Researcher: The target, a putative bacterial endonuclease, ends in a phenylalanine that sits between the two chains of our antibody Fv.

Target: MNATFYILYSNDADKYYIGHTTEPIKERLRKHLSNHDGFTAKYKDWTIIYTEEYATKELAYQRERQVKAWKSRKKIARFFFYF

Starting Fv, numbered sequentially along each chain: VH: QVQLVQSGAEVKKPGSSVKVSCKASGGSSPDSRYSWVRQAPGQGLEWMGWIIAISDTTNYAQKFQGRVIITADESSNTAYMELNSLKSEDTAVYYCAKKLYPYGTDPTLDIDSFELIWGQGTMVTVSS VL: DIVLTQTPLSLPVSLGDQASISCRSSQSHVDSDIVTVMHWYLQKPGQSPKLLIYKDTNRESGVPDRFSGSGSGTDFTLKISRVEAEDLGVYFCSQAYGIKYMTFGAGTKLELK

Modelled complex:
């Protein structure tokens, strides 16, 4: 089973969202953009700006925990958003 | 083990379009992004844009916005760069590139590791 | 937009010399969270660029320790402690800013006197 670690960005919010999924990433994005009670429902301009594919959900979740623990926009940019 | 293999050289007339392919083979990288860079003869490198293949998310350099279309086919591990309305100034070698992590895909190991692989380049000549 | 200025554009050396290449980044008034992540590439004739130094100071696998990167803010330097024949070619610096911009310097040709 494949899993995707991903980062969303919203220009309107000027915020990142960090997550993982075992669903197709486009379907996961569609759910984020839908009307729901979660954090991402407040803005409709979320775009996927980074992904990593993993063999298991556990590996993708480990990456999510690692990146969330940084609590740093600059570190995200330094490690994931170049070239 | 991962390699990027690009399509062959092309000779084009001004006003036409070119589409260069870039196939990743010999394994996979957790990062699904393909980046495109070109180099005119005797000149420096110029970033064109990237695509995240699994989501079709693109980001283009402003210079090429409106003329470049980057696409991908995740099932075949292939990215494409199409450049429209070609001019003689577009004569260049076109490269694709990908970031790799070391094999193992364990996200807790050596997160500062960085390896970049390049395709062999595709010469596109635009001449009358 | 961000401009990288490399100096010198041509650097004639003798084998065994120390070489130093500068890359200066213009600052954009647009984005205050720009991270100064500088990469250095060597390109030999007829070849794809090869990454030497990534994220300011880290050597790519297989790059000899005679290559070193340094710098911060807007000023970055690549040094070669003892130039060898295999080091000849054109060196490019490259900077990425967040998710939106990547740019390259014009290059520095390292060549024999």

Modeller: That is target Phe83, surrounded by residues including heavy-chain Val37 and Trp118 and light-chain Met102. All structures and binding changes here are computed, not measured. Each variant is compared with the template, the best design so far.

Researcher: What does heavy-chain p.Ser113Lys do in CDR-H3?

Modeller: Predicted affinity holds steady. Neither side chain makes a lasting target contact, although the salt bridge from light-chain Asp33 to target Arg73 disappears.

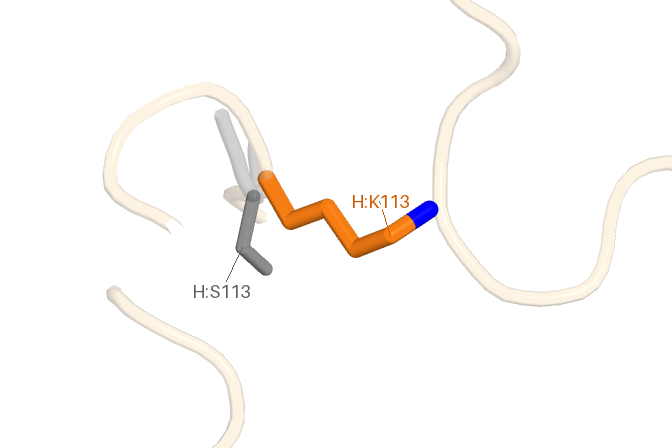
Heavy-chain p.Ser113Lys, with old side chains gray, new ones orange and target residues blue, though none is near enough to draw here. Throughout, dashed lines are the polar contacts of just the one model drawn; the discussion ignores those that don't recur across predictions.

Researcher: And heavy-chain p.Ser55Arg, in CDR-H2?

Modeller: It is predicted to impair binding severely. Serine rests against target Ile48, while the arginine variant cannot be placed reliably. A long, charged side chain probably suits that hydrophobic spot poorly.

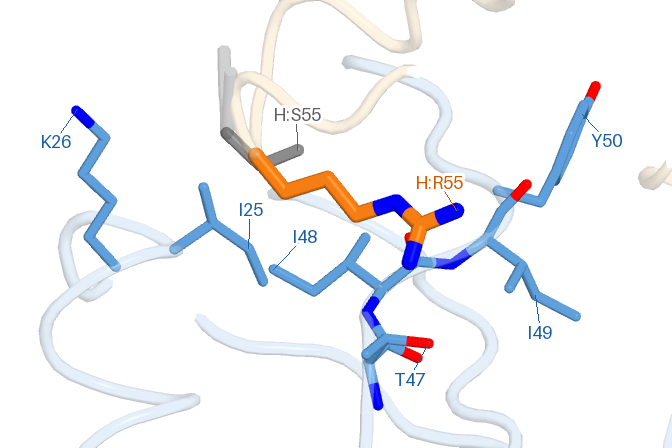
Heavy-chain p.Ser55Arg overlaid on the template's pose, near target Lys26, Ile48 and Ile49.

Researcher: What about light-chain p.Ile99Phe, in CDR-L3?

Modeller: Predicted affinity rises, making this the template. Isoleucine touches target Ile49 and Phe81; phenylalanine keeps Ile49 and trades Phe81 for Tyr9. Its broad ring plausibly fits this aromatic patch better.

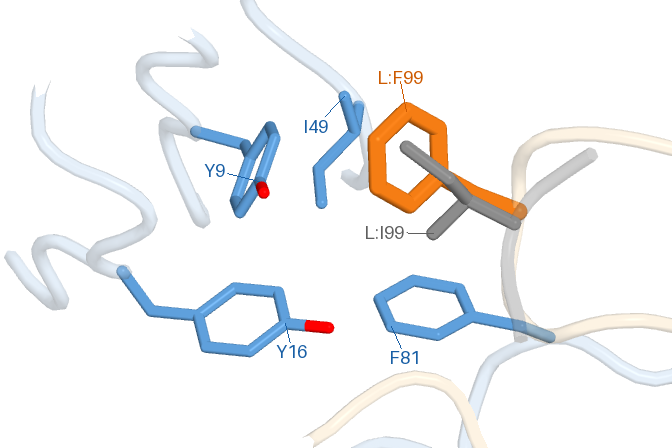
Light-chain p.Ile99Phe with target Tyr9, Tyr16, Ile49 and Phe81.

Researcher: Heavy-chain p.Pro107Tyr in CDR-H3, with light-chain p.Val35Thr in CDR-L1?

Modeller: Predicted binding hardly moves. Proline nestles against target Tyr54, Leu59, Gln62 and Arg63, its backbone hydrogen-bonding to Gln66, whereas tyrosine only grazes Tyr54 and Gln66. Threonine keeps valine's contact with target Arg78 and swaps Ala77 for Lys74. New contacts elsewhere may offset the losses.

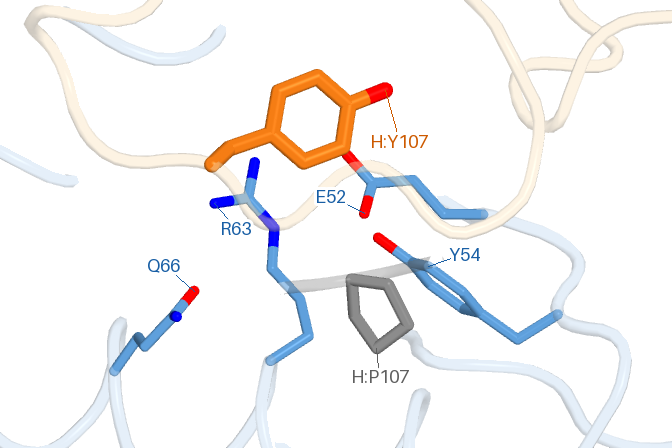
Heavy-chain p.Pro107Tyr near target Tyr54, Arg63 and Gln66, with the template overlaid on the new pose.

Researcher: How does heavy-chain p.Thr57Ile fare in CDR-H2?

Modeller: Predicted affinity falls. Threonine skims target Ile48, while isoleucine leans on Thr47. Hydrogen bonds from CDR-H1 to target Thr51 and Glu53 vanish, suggesting that the extra bulk disturbs the fit along this strand.

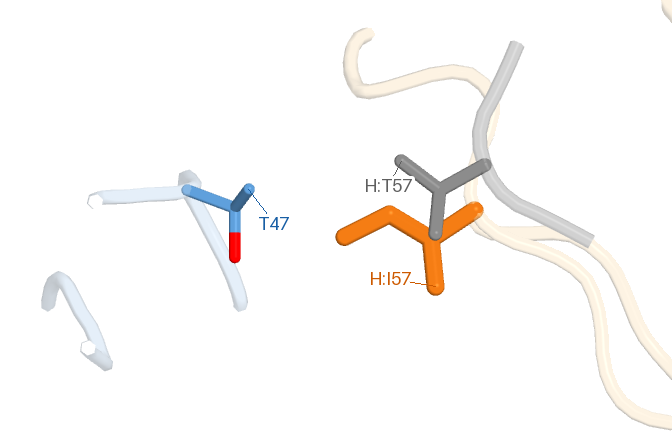
Heavy-chain p.Thr57Ile beside target Thr47, with the template overlaid on the new pose.

Researcher: And heavy-chain p.Lys99Arg, in CDR-H3?

Modeller: It leaves predicted binding about level. The charge stays, and lysine's hydrogen bond to the backbone of target Phe79 gives way to packing against Tyr82, apparently an even exchange.

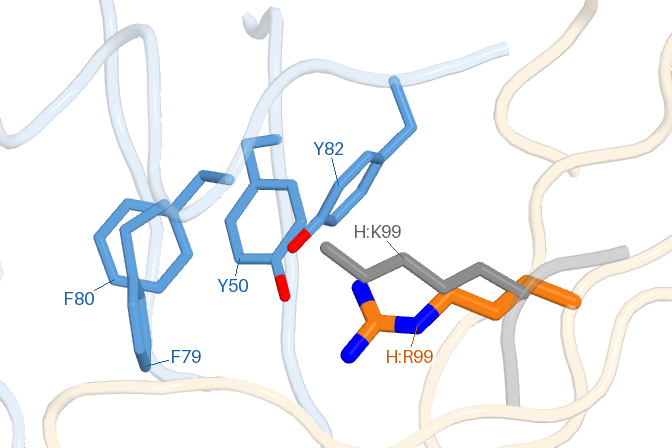
Heavy-chain p.Lys99Arg with target Phe79, Phe80 and Tyr82.

Researcher: What of light-chain p.Gly98Leu with p.Lys100Arg, both in CDR-L3?

Modeller: No real change is predicted. Glycine brushes target Phe81, and lysine Tyr9 and Asn11. Leucine now meets Ala77 and arginine hydrogen-bonds to Asn11, so added contacts need not raise predicted affinity.

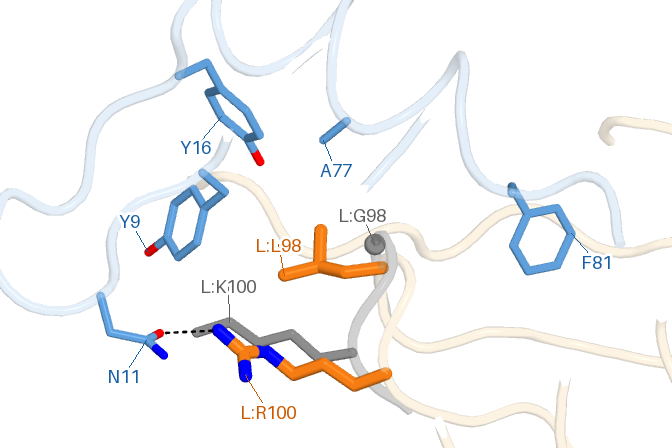
Light-chain p.Gly98Leu and p.Lys100Arg with target Tyr9, Asn11, Ala77 and Phe81.

Researcher: Heavy-chain p.Pro107His, with light-chain p.Asp56Pro in CDR-L2?

Modeller: Predicted affinity stays much the same. Histidine retains only target Leu59 from proline's contacts, and the light-chain mutation removes a faint touch on Arg78. Neighbouring CDR-H3 residues pick up target Tyr54 and Gln62, perhaps compensating.

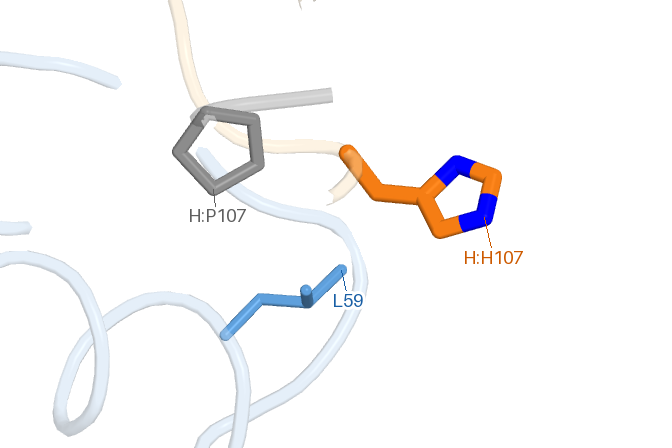
Heavy-chain p.Pro107His beside target Leu59, with the template overlaid on the new pose.

Researcher: Take heavy-chain p.Asp31Asn in CDR-H1, with p.Ile111Pro in CDR-H3.

Modeller: The pair is predicted to improve binding and joins the template. Asparagine, like aspartate, hardly reaches the target, but removes a negative charge near its Glu52. Proline keeps isoleucine's contacts with target Arg63 and Phe79, exchanges Trp70 for Phe80, and may stiffen the loop. Either mutation could be responsible.

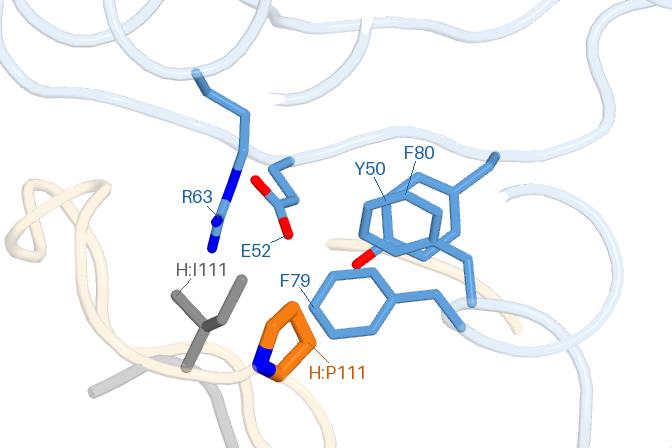
Heavy-chain p.Ile111Pro near target Arg63, Phe79 and Phe80, with the previous template overlaid on the new pose.

Researcher: Heavy-chain p.Asp106Phe in CDR-H3, with light-chain p.Thr36Asp in CDR-L1?

Modeller: Predicted binding is essentially unchanged. Phenylalanine covers target Tyr54 and Leu59, where aspartate only skirted Tyr54, but heavy-chain Pro107 loses Tyr54, so the changes may cancel. Light-chain position 36 remains peripheral, shifting from target Arg78 to Lys74.

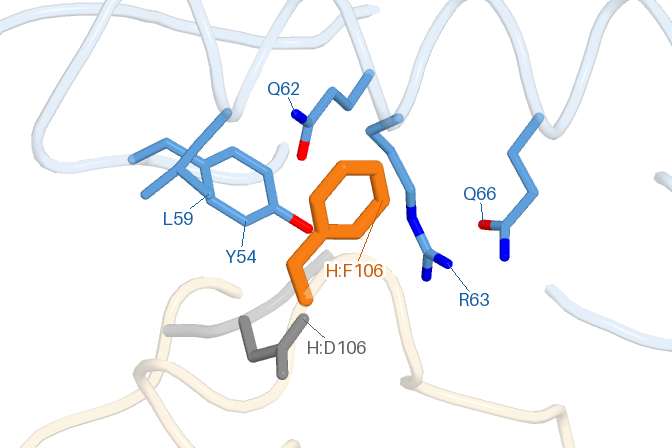
Heavy-chain p.Asp106Phe with target Tyr54, Leu59 and Gln62.

Researcher: What does heavy-chain p.Gly104Leu do in CDR-H3?

Modeller: It raises predicted affinity and is carried forward. Glycine hovers loosely by the target's Glu53 to Ala55 stretch. Leucine lies against Glu52 and Tyr54 and forms backbone hydrogen bonds with Glu53 and Ala55. Added surface and reduced flexibility probably help the loop pair with this strand.

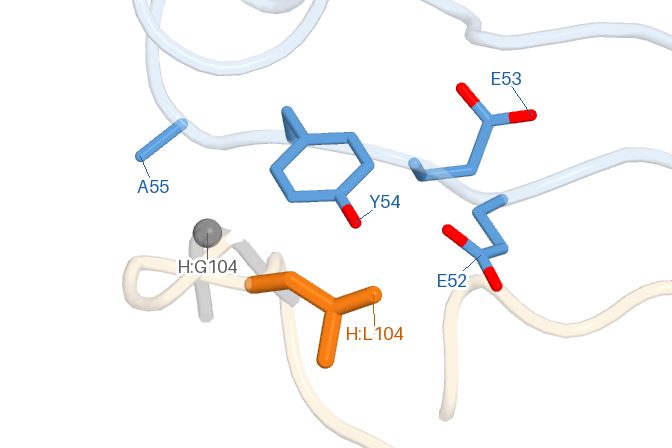
Heavy-chain p.Gly104Leu with target Glu52, Glu53, Tyr54 and Ala55.

Researcher: And heavy-chain p.Pro111Tyr?

Modeller: This mutation is predicted to impair binding. Both residues contact target Phe79, but heavy-chain Leu104 loses Tyr54 and heavy-chain Thr57 loses Ile48. The larger ring may reshape the loop, though its own contacts don't explain the result.

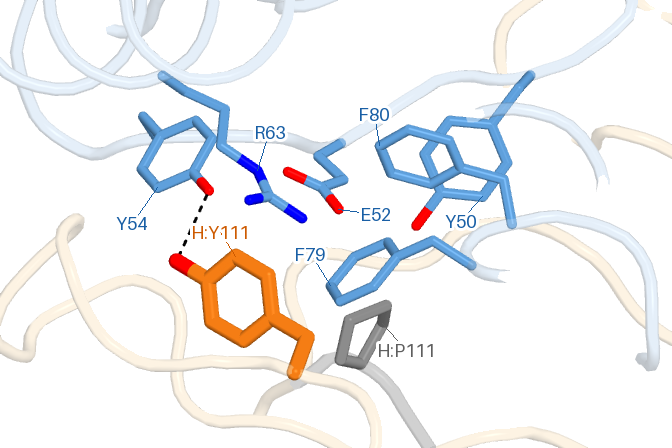
Heavy-chain p.Pro111Tyr with target Tyr54, Arg63, Phe79 and Phe80.

Researcher: How about light-chain p.Asp33Tyr, in CDR-L1?

Modeller: Predicted affinity falls sharply. Aspartate, despite lying near the like charge of target Asp14, forms a salt bridge with Arg73 and a hydrogen bond with Tyr16. Tyrosine spreads over these residues plus Tyr9, Lys15 and Phe81, and the pose shifts. Broad packing seemingly cannot replace those polar bonds.

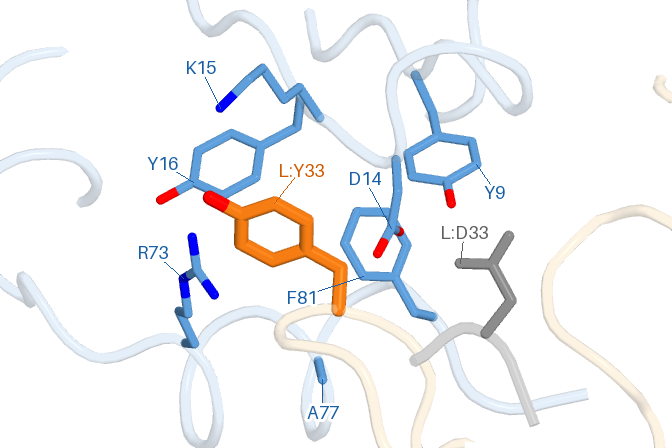
Light-chain p.Asp33Tyr near target Asp14, Tyr16 and Arg73, with the template overlaid on the new pose.

Researcher: Heavy-chain p.Thr108Gly in CDR-H3, with light-chain p.Phe99Ile?

Modeller: A large loss of binding is predicted. Glycine gives up a marginal contact with target Gln66, isoleucine keeps Tyr9 and Ile49 but loses Tyr16, and the Fv repositions. That fits the earlier preference for phenylalanine, but a looser CDR-H3 could contribute too.

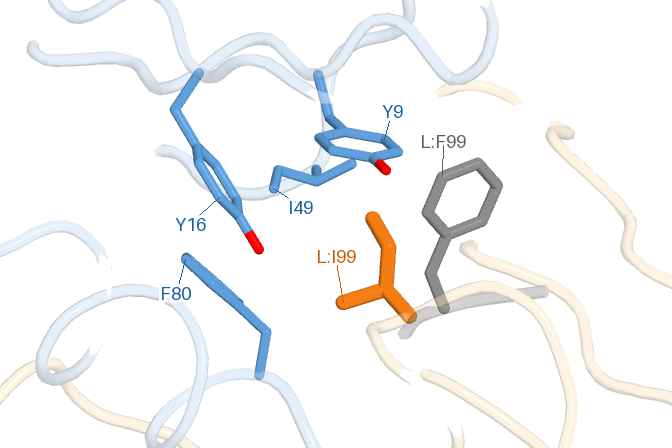
Light-chain p.Phe99Ile near target Tyr9, Tyr16 and Ile49, with the template overlaid on the new pose.

Researcher: And light-chain p.Asp33Arg?

Modeller: It is predicted to impair binding greatly. Aspartate's bonds to target Tyr16 and Arg73 disappear, arginine only brushes Ala13, Asp14 and Arg73, and the pose moves. Repulsion from Arg73 may contribute, but tyrosine's result points to excess size or the lost aspartate.

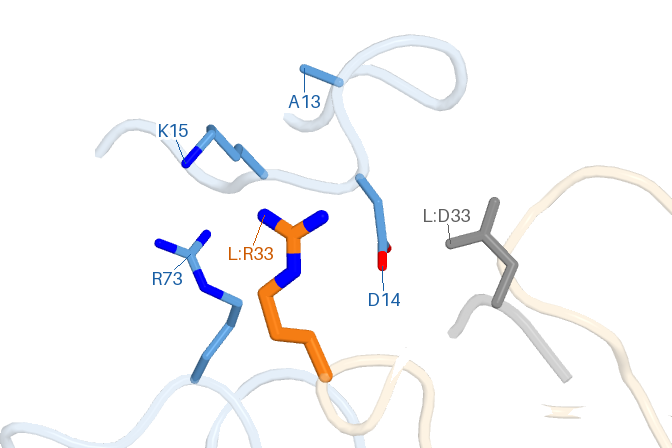
Light-chain p.Asp33Arg near target Ala13, Asp14 and Arg73, with the template overlaid on the new pose.

Researcher: Which design is best overall?

Modeller: The one combining light-chain p.Ile99Phe with heavy-chain p.Asp31Asn, p.Gly104Leu and p.Ile111Pro. Its interface is modelled confidently, and its predicted affinity is far above the starting design's.

Final Fv: VH: QVQLVQSGAEVKKPGSSVKVSCKASGGSSPNSRYSWVRQAPGQGLEWMGWIIAISDTTNYAQKFQGRVIITADESSNTAYMELNSLKSEDTAVYYCAKKLYPYLTDPTLDPDSFELIWGQGTMVTVSS VL: DIVLTQTPLSLPVSLGDQASISCRSSQSHVDSDIVTVMHWYLQKPGQSPKLLIYKDTNRESGVPDRFSGSGSGTDFTLKISRVEAEDLGVYFCSQAYGFKYMTFGAGTKLELK

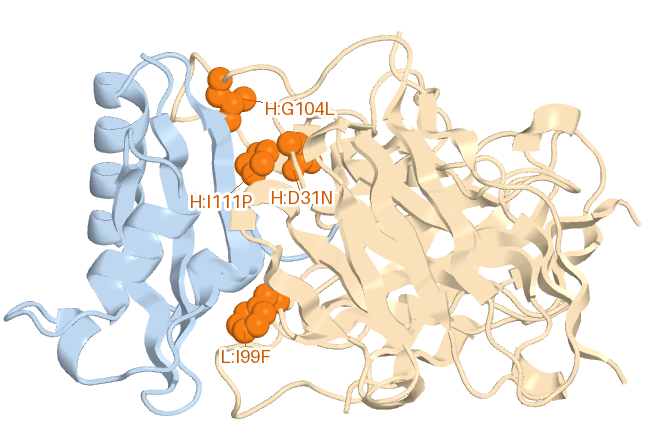
The final complex, with the target pale blue, the binder pale orange and mutated side chains as orange spheres.

Researcher: What does this target want from a binder?

Modeller: The predictions favor a largely hydrophobic pocket between the chains for target Phe83, with Tyr82 held alongside. They favor an aromatic ring at light-chain 99 against target Tyr9, Tyr16 and Ile49, and aspartate at light-chain 33 facing Tyr16 and Arg73. In CDR-H3, they prefer leucine at heavy-chain 104, pairing its backbone with target Glu53 and Ala55, and proline over tyrosine at heavy-chain 111. Heavy-chain 107 appears tolerant despite its extensive contacts.

Beside target Ile48, they favor small polar residues at heavy-chain 55 and 57. Avoid arginine and isoleucine there, respectively, and tyrosine or arginine at light-chain 33.